Researcher: An isoleucine in a loop just past the end of a helix lies at the heart of this site, on a carrier domain-containing protein from Nitrospira sp. The binder is a nanobody.

The target sequence is: MPSKDDLTRAILQIIGETLVAKDLTAQGLELDSPVDSSLGLDSLDWAAVVVRIELETGIDPFAEGTIGRLKTVSDLIDLYVKAAV

The starting nanobody is: QVQLQESGGGLVQAGGSLRLSCAASEHTDSVNTMGWFRQAPGKEREFVAAINLRGGFKYYADSVKGRFTISRDNAKRTQYLQMSSLKPEDTAVYYCAASLRRRKPGREDYYDYWGQGTQVTVSS

With residues numbered sequentially along each chain, not by an antibody scheme, how do the two meet?

Modeller: All structures and outcomes here are computed predictions, not measurements of binding. That isoleucine, the target's Ile59, is flanked by the binder's Tyr59 in CDR2 and Arg102 and Pro105 in CDR3. The binder's Phe57 rests against the target's Asp6, Leu7, Ala10 and Thr57, while CDR3 reaches the target's C-terminal tail.

Researcher: The first round changes CDR3: Lys104 to Tyr, Tyr110 to Gly and Asp112 to Asn. What happens?

Modeller: The modelled interface deteriorates sharply. Lys104 had hydrogen-bonded to the backbone of the target's Lys82, Ala83 and Val85, while the other two had no stable contact. The variant cannot be placed reliably, so the cause stays open.

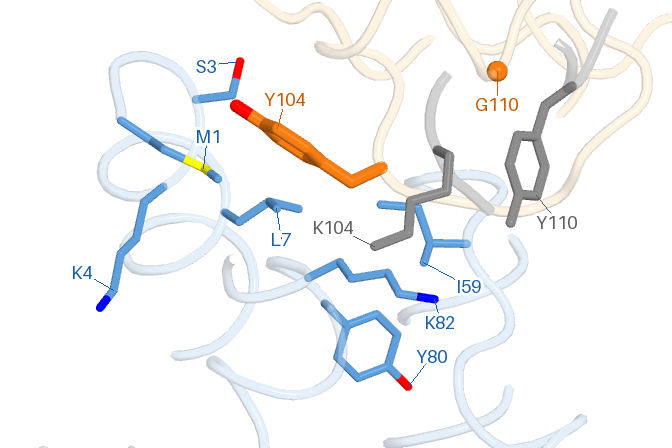
Lys104 to Tyr and Tyr110 to Gly, with the target's Ile59, Tyr80 and Lys82; old side chains are gray, new ones orange and target residues blue. In every panel, a dashed line is a polar contact in that particular model; some don't hold up in repeat predictions, and the text doesn't count them.

Researcher: And Lys104 to Gly alone?

Modeller: The modelled interface improves, making this the running best. Glycine gives up the bonds to the target's Lys82 and Val85 but keeps the backbone-to-backbone bond with Ala83, and the binder's Arg107 now touches Val85. The main chain seems to be what matters here, and losing the side chain may let the loop settle.

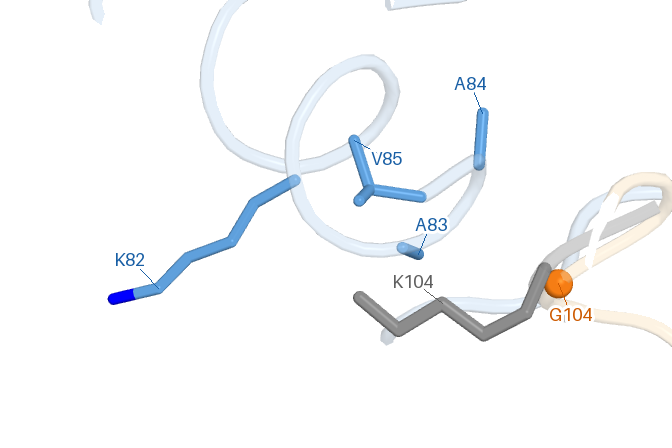
Lys104 to Gly, with the target's Lys82, Ala83, Ala84 and Val85.

Researcher: What about Tyr59 to Asn in CDR2 with Pro105 to Ile in CDR3?

Modeller: With that pair the modelled interface deteriorates, so neither is kept. Asn59 trades the tyrosine's contacts with the target's Ile59 and Thr57 for Ser3 and Asp6. Ile105 also leaves Ile59, touching Pro2 and Ala84. Although contacts grow around the target's N-terminus, they probably cannot make up for uncovering the hydrophobic Ile59.

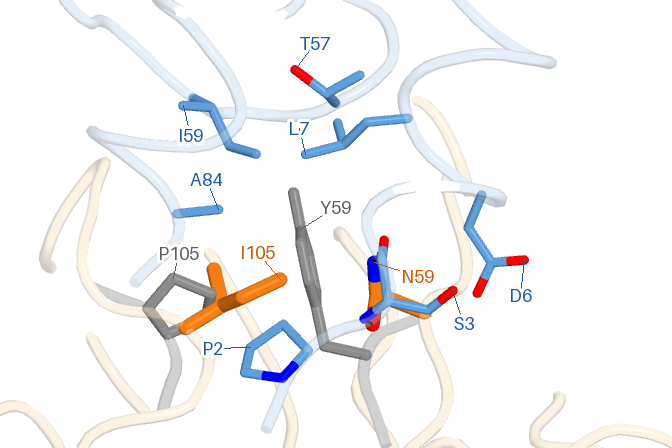
Tyr59 to Asn and Pro105 to Ile, with the target's Pro2, Ser3, Ile59 and Ala84.

Researcher: How does Gly106 to Val fare, in CDR3?

Modeller: The modelled interface is essentially unchanged, and the running best stands. Where glycine only grazed the target's Ala84, valine lies against Val85. Elsewhere the binder's Tyr60 gains a hydrogen bond to the target's Ser3, and its Arg54 loses contact with Leu55. The changes may simply cancel.

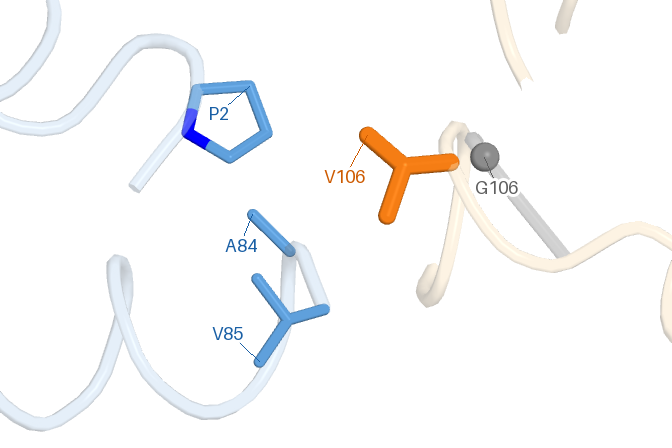
Gly106 to Val, with the target's Pro2, Ala84 and Val85.

Researcher: Next come Tyr59 to Arg and, in CDR3, Arg107 to Phe.

Modeller: There the modelled interface deteriorates badly, with no dependable binding arrangement. Tyr59 had covered the target's Pro2 and Ile59, and Arg107 had touched Val85. A charged group may suit that nonpolar patch poorly, but either substitution could be responsible.

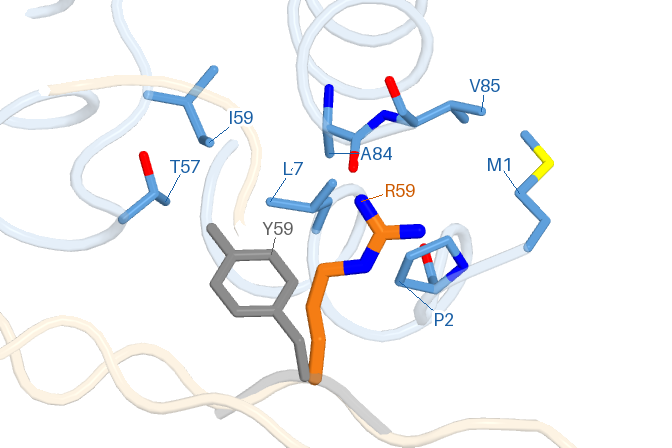
Tyr59 to Arg, laid onto the earlier design's pose, with the target's Pro2, Thr57 and Ile59.

Researcher: What of Asp29 to Leu in CDR1 with Asn52 to Arg in CDR2?

Modeller: The modelled interface deteriorates severely, and the nanobody's position becomes uncertain. Asp29 had no lasting contact, but Asn52 sat against the target's Thr57 and Gly58 and bonded to the backbone of Leu55 and Glu56. Arginine may be too long for that close approach, though it is not tested alone.

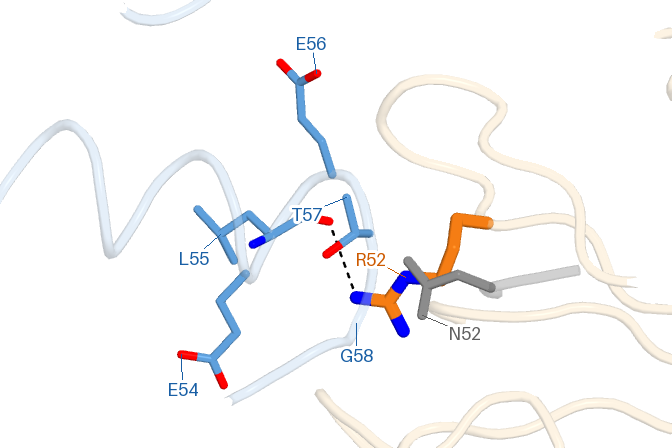
Asn52 to Arg, with the target's Leu55, Glu56, Thr57 and Gly58.

Researcher: Suppose Tyr59 to Phe goes with Arg102 to Lys in CDR3.

Modeller: Then the modelled interface improves, and both join the running best. Phe59 still covers the target's Pro2 and Ile59, although without the hydroxyl it cannot bond to the Thr57 backbone. Lys102 retains the salt bridge to the target's Glu54 and the backbone bond with Asp60. Ring and positive charge both survive, but the contacts do not explain the gain or show which substitution supplies it.

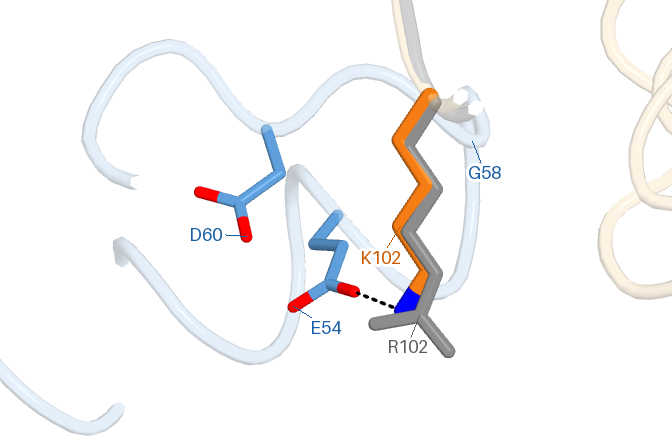
Arg102 to Lys, with the target's Glu54, Gly58 and Asp60.

Researcher: Now Asn52 to Tyr, Phe59 to Tyr and Gly104 to Pro?

Modeller: The modelled interface deteriorates greatly, leaving no credible pose. Tyrosine is bulky for the spot where Asn52 met the target's Thr57 and Gly58, and Phe59 to Tyr undoes part of the last change. Proline has no backbone NH and restricts the loop, which could upset the bond between Gly104 and the target's Ala83. These effects cannot be separated.

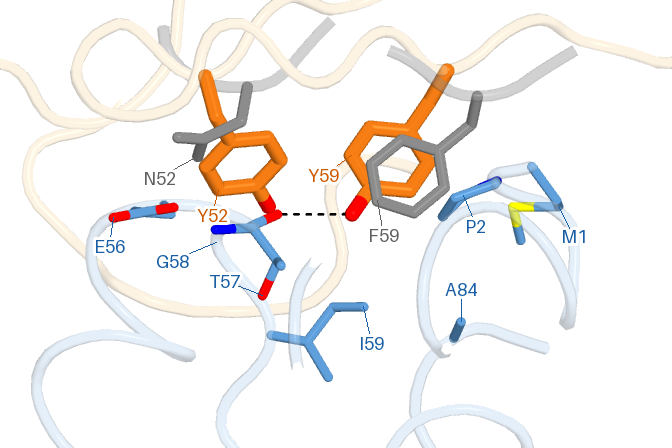
Phe59 to Tyr and Asn52 to Tyr, with the target's Pro2, Thr57, Gly58 and Ile59.

Researcher: And Asn52 to Ser, together with Asp109 to Glu in CDR3?

Modeller: This time the modelled interface improves, and the pair is carried forward. Asn52 had been resting against the target's Thr57 and Gly58; serine instead hydrogen-bonds to the Glu56 backbone. The binder's Lys102 also lies closer against Glu54, while its Arg54 loses contact with Leu55. Position 109 has no steady contact either way. A short hydroxyl plausibly suits the helix end, though the credit belongs to the pair.

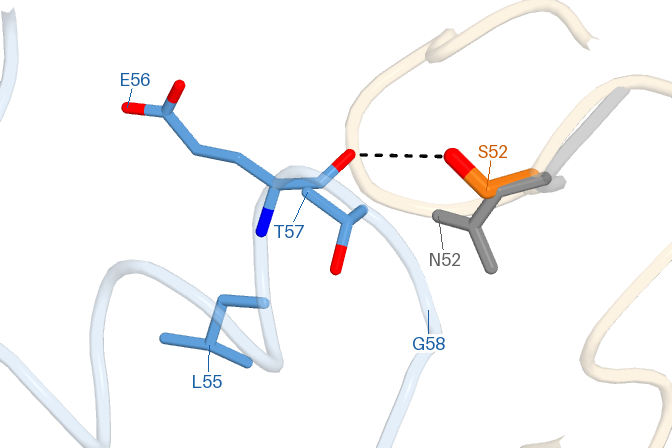
Asn52 to Ser, with the target's Leu55, Glu56, Thr57 and Gly58.

Researcher: What follows from Leu53 to Trp in CDR2, with Gly106 to Val and Asp112 to Asn?

Modeller: The modelled interface improves, and all three enter the running best. Val106 meets the target's Val85, while positions 53 and 112 stay clear of the target. The binder's Ser52 gains contact with the target's Thr57, its Phe57 with Glu56, and its Arg101 forms a salt bridge with Glu64. Valine alone was neutral earlier, so the gain may depend on its companions shaping the loops, or on the newer background.

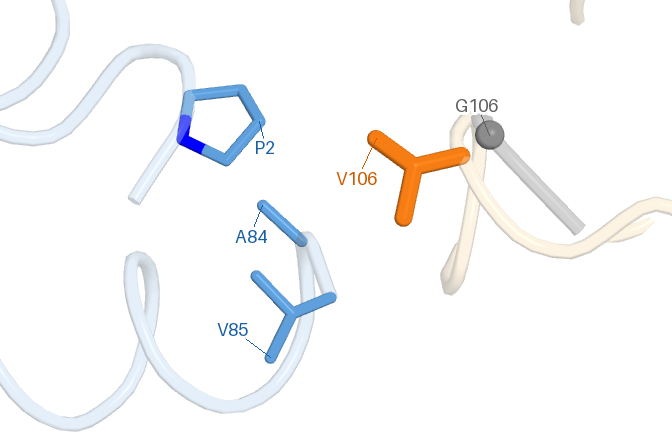
Gly106 to Val, with the target's Pro2, Ala84 and Val85.

Researcher: What does Gly55 to Thr do, in CDR2?

Modeller: The modelled interface deteriorates steeply. Glycine only brushed the target's Leu55 and Glu56, whereas threonine presses against Glu56 and bonds to its backbone. Meanwhile the binder's Ser52 loses its hold on Glu56 and Thr57, and its Phe57 loses Glu56. The new contact appears to displace more useful ones.

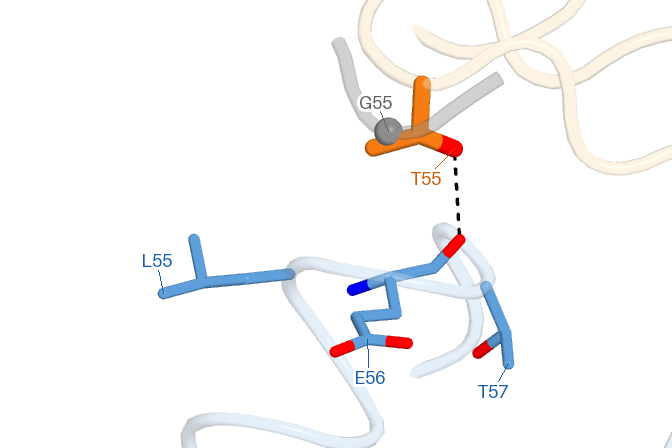
Gly55 to Thr, with the target's Leu55, Glu56 and Thr57.

Researcher: And Gly55 to Tyr?

Modeller: Again the modelled interface deteriorates by a wide margin. The ring lies against the target's Leu55 and Glu56 with no contacts lost elsewhere, so the contacts do not account for the drop. Since two different side chains both do poorly, the turn may need a backbone shape that glycine adopts most easily.

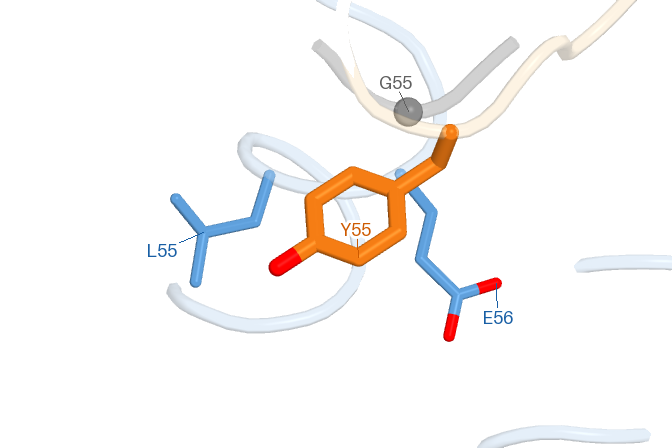
Gly55 to Tyr, with the target's Leu55 and Glu56.

Researcher: Staying in CDR2, what about Arg54 to Lys, Gly56 to Leu and Phe57 to His?

Modeller: The modelled interface deteriorates drastically, and no trustworthy complex emerges. Arg54 and Gly56 only skimmed the target, but Phe57 spanned its Asp6, Leu7, Ala10, Glu56 and Thr57. The more polar histidine may fill that surface less well, and leucine may strain the turn. Neither is isolated.

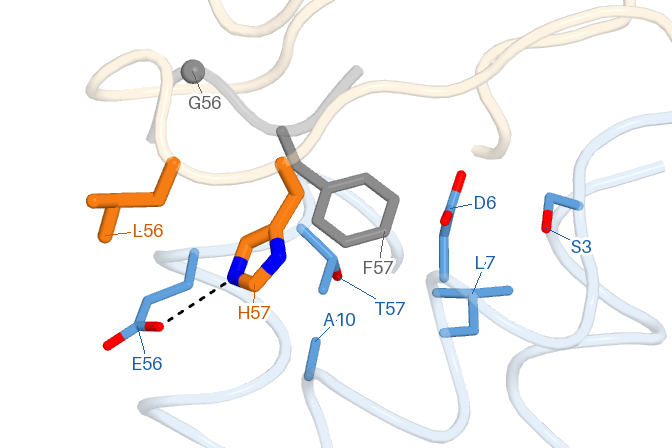
Phe57 to His and Gly56 to Leu, with the target's Asp6, Leu7, Ala10, Glu56 and Thr57.

Researcher: How about Ser52 to Thr and Gly55 to Ser, with Arg103 to Asn in CDR3?

Modeller: Together they make the modelled interface deteriorate heavily. Thr52 bonds to the backbone of the target's Thr57 instead of Glu56, and Ser55 bonds to Glu56, while the binder's Phe57 loses that residue. Asn103 still touches the target's Ala83 but reduces the Glu64 salt bridge to a hydrogen bond. The result fits a preference for Gly55, though the lost charge could also matter.

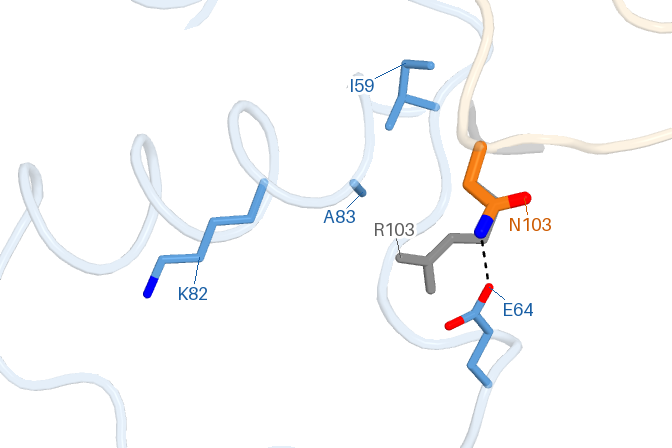
Arg103 to Asn, with the target's Glu64, Lys82 and Ala83.

Researcher: And Arg54 to Thr with Phe59 to Tyr?

Modeller: The modelled interface deteriorates markedly. Thr54, like the arginine, hardly reaches the target. Tyr59 regains its bond to the Thr57 backbone and touches Pro2, but loses the phenylalanine's contacts with Ser3 and Ile59. Uncovering Ile59 may contribute, as might removing a positive charge near an acidic surface.

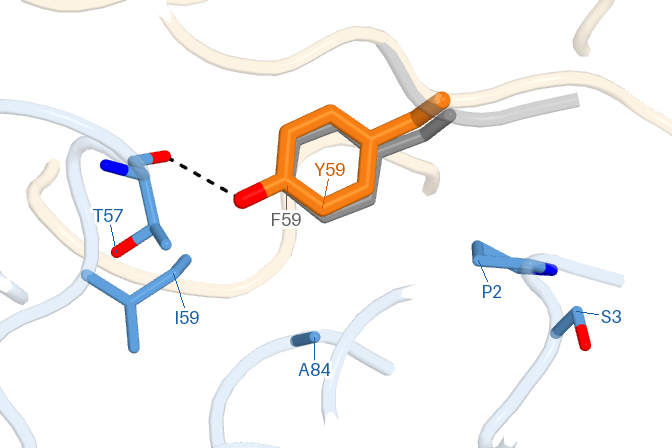
Phe59 to Tyr, with the target's Pro2, Ser3, Thr57 and Ile59.

Researcher: What if Gly55 to Tyr is paired with Arg103 to Lys?

Modeller: The modelled interface deteriorates sharply, with no reliable placement. Arg103 had paired with the target's Glu64 and touched Ala83, and lysine would keep its charge. Because Gly55 to Tyr causes a large drop by itself, this says little about the lysine.

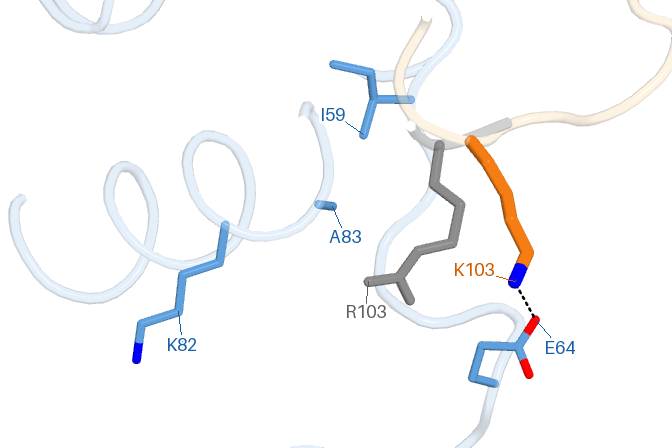
Arg103 to Lys, with the target's Glu64, Lys82 and Ala83.

Researcher: And Gly56 to Arg with Gly104 to Ile?

Modeller: Once more the modelled interface deteriorates severely, and the pose is unresolved. Gly56 lay just beside the target's Glu56, and Gly104 bonded through its backbone to Ala83. Either large side chain could crowd the approach or reshape its loop.

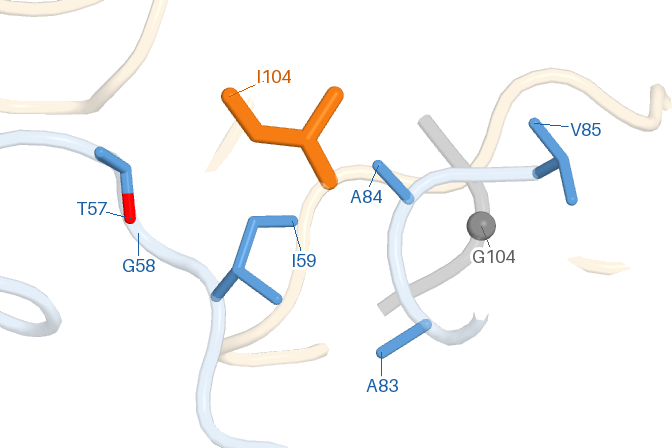
Gly104 to Ile, laid onto the earlier design's pose, with the target's Ile59, Ala83, Ala84 and Val85.

Researcher: Which design is best overall?

Modeller: The one from round ten, carrying Ser52, Trp53, Phe59, Lys102, Gly104, Val106, Glu109 and Asn112. Its modelled interface is confidently placed and greatly improves on the start.

Its sequence is: QVQLQESGGGLVQAGGSLRLSCAASEHTDSVNTMGWFRQAPGKEREFVAAISWRGGFKFYADSVKGRFTISRDNAKRTQYLQMSSLKPEDTAVYYCAASLRKRGPVREEYYNYWGQGTQVTVSS

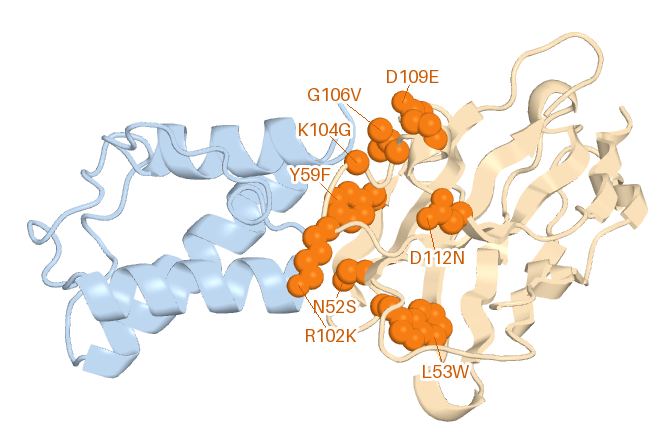
The whole final complex, target pale blue and binder pale orange, with side chains that differ from the start as orange spheres.

Researcher: So what does this target want from a binder?

Modeller: The predictions favor nonpolar rings at the centre: the binder's Phe59 and Pro105 around the target's Ile59, and Phe57 against Leu7, Ala10 and Thr57. Around them they favor positive charges, with Lys102 facing the target's Glu54, Arg101 and Arg103 facing Glu64, and framework Lys65 facing Asp6.

Small residues appear to suit the target's exposed backbone, with Ser52 bonding to Glu56 and Gly104 to Ala83, while Asn32 in CDR1 bonds to Gly58. Val106 and Arg107 cover the target's terminal Val85.

The clearest thing to avoid is replacing the binder's Gly55, even when that adds contacts. Bulk at binder positions 52, 56 and 104, and polar replacements for Phe57 or Phe59, also look unfavorable, though that evidence comes from combined substitutions.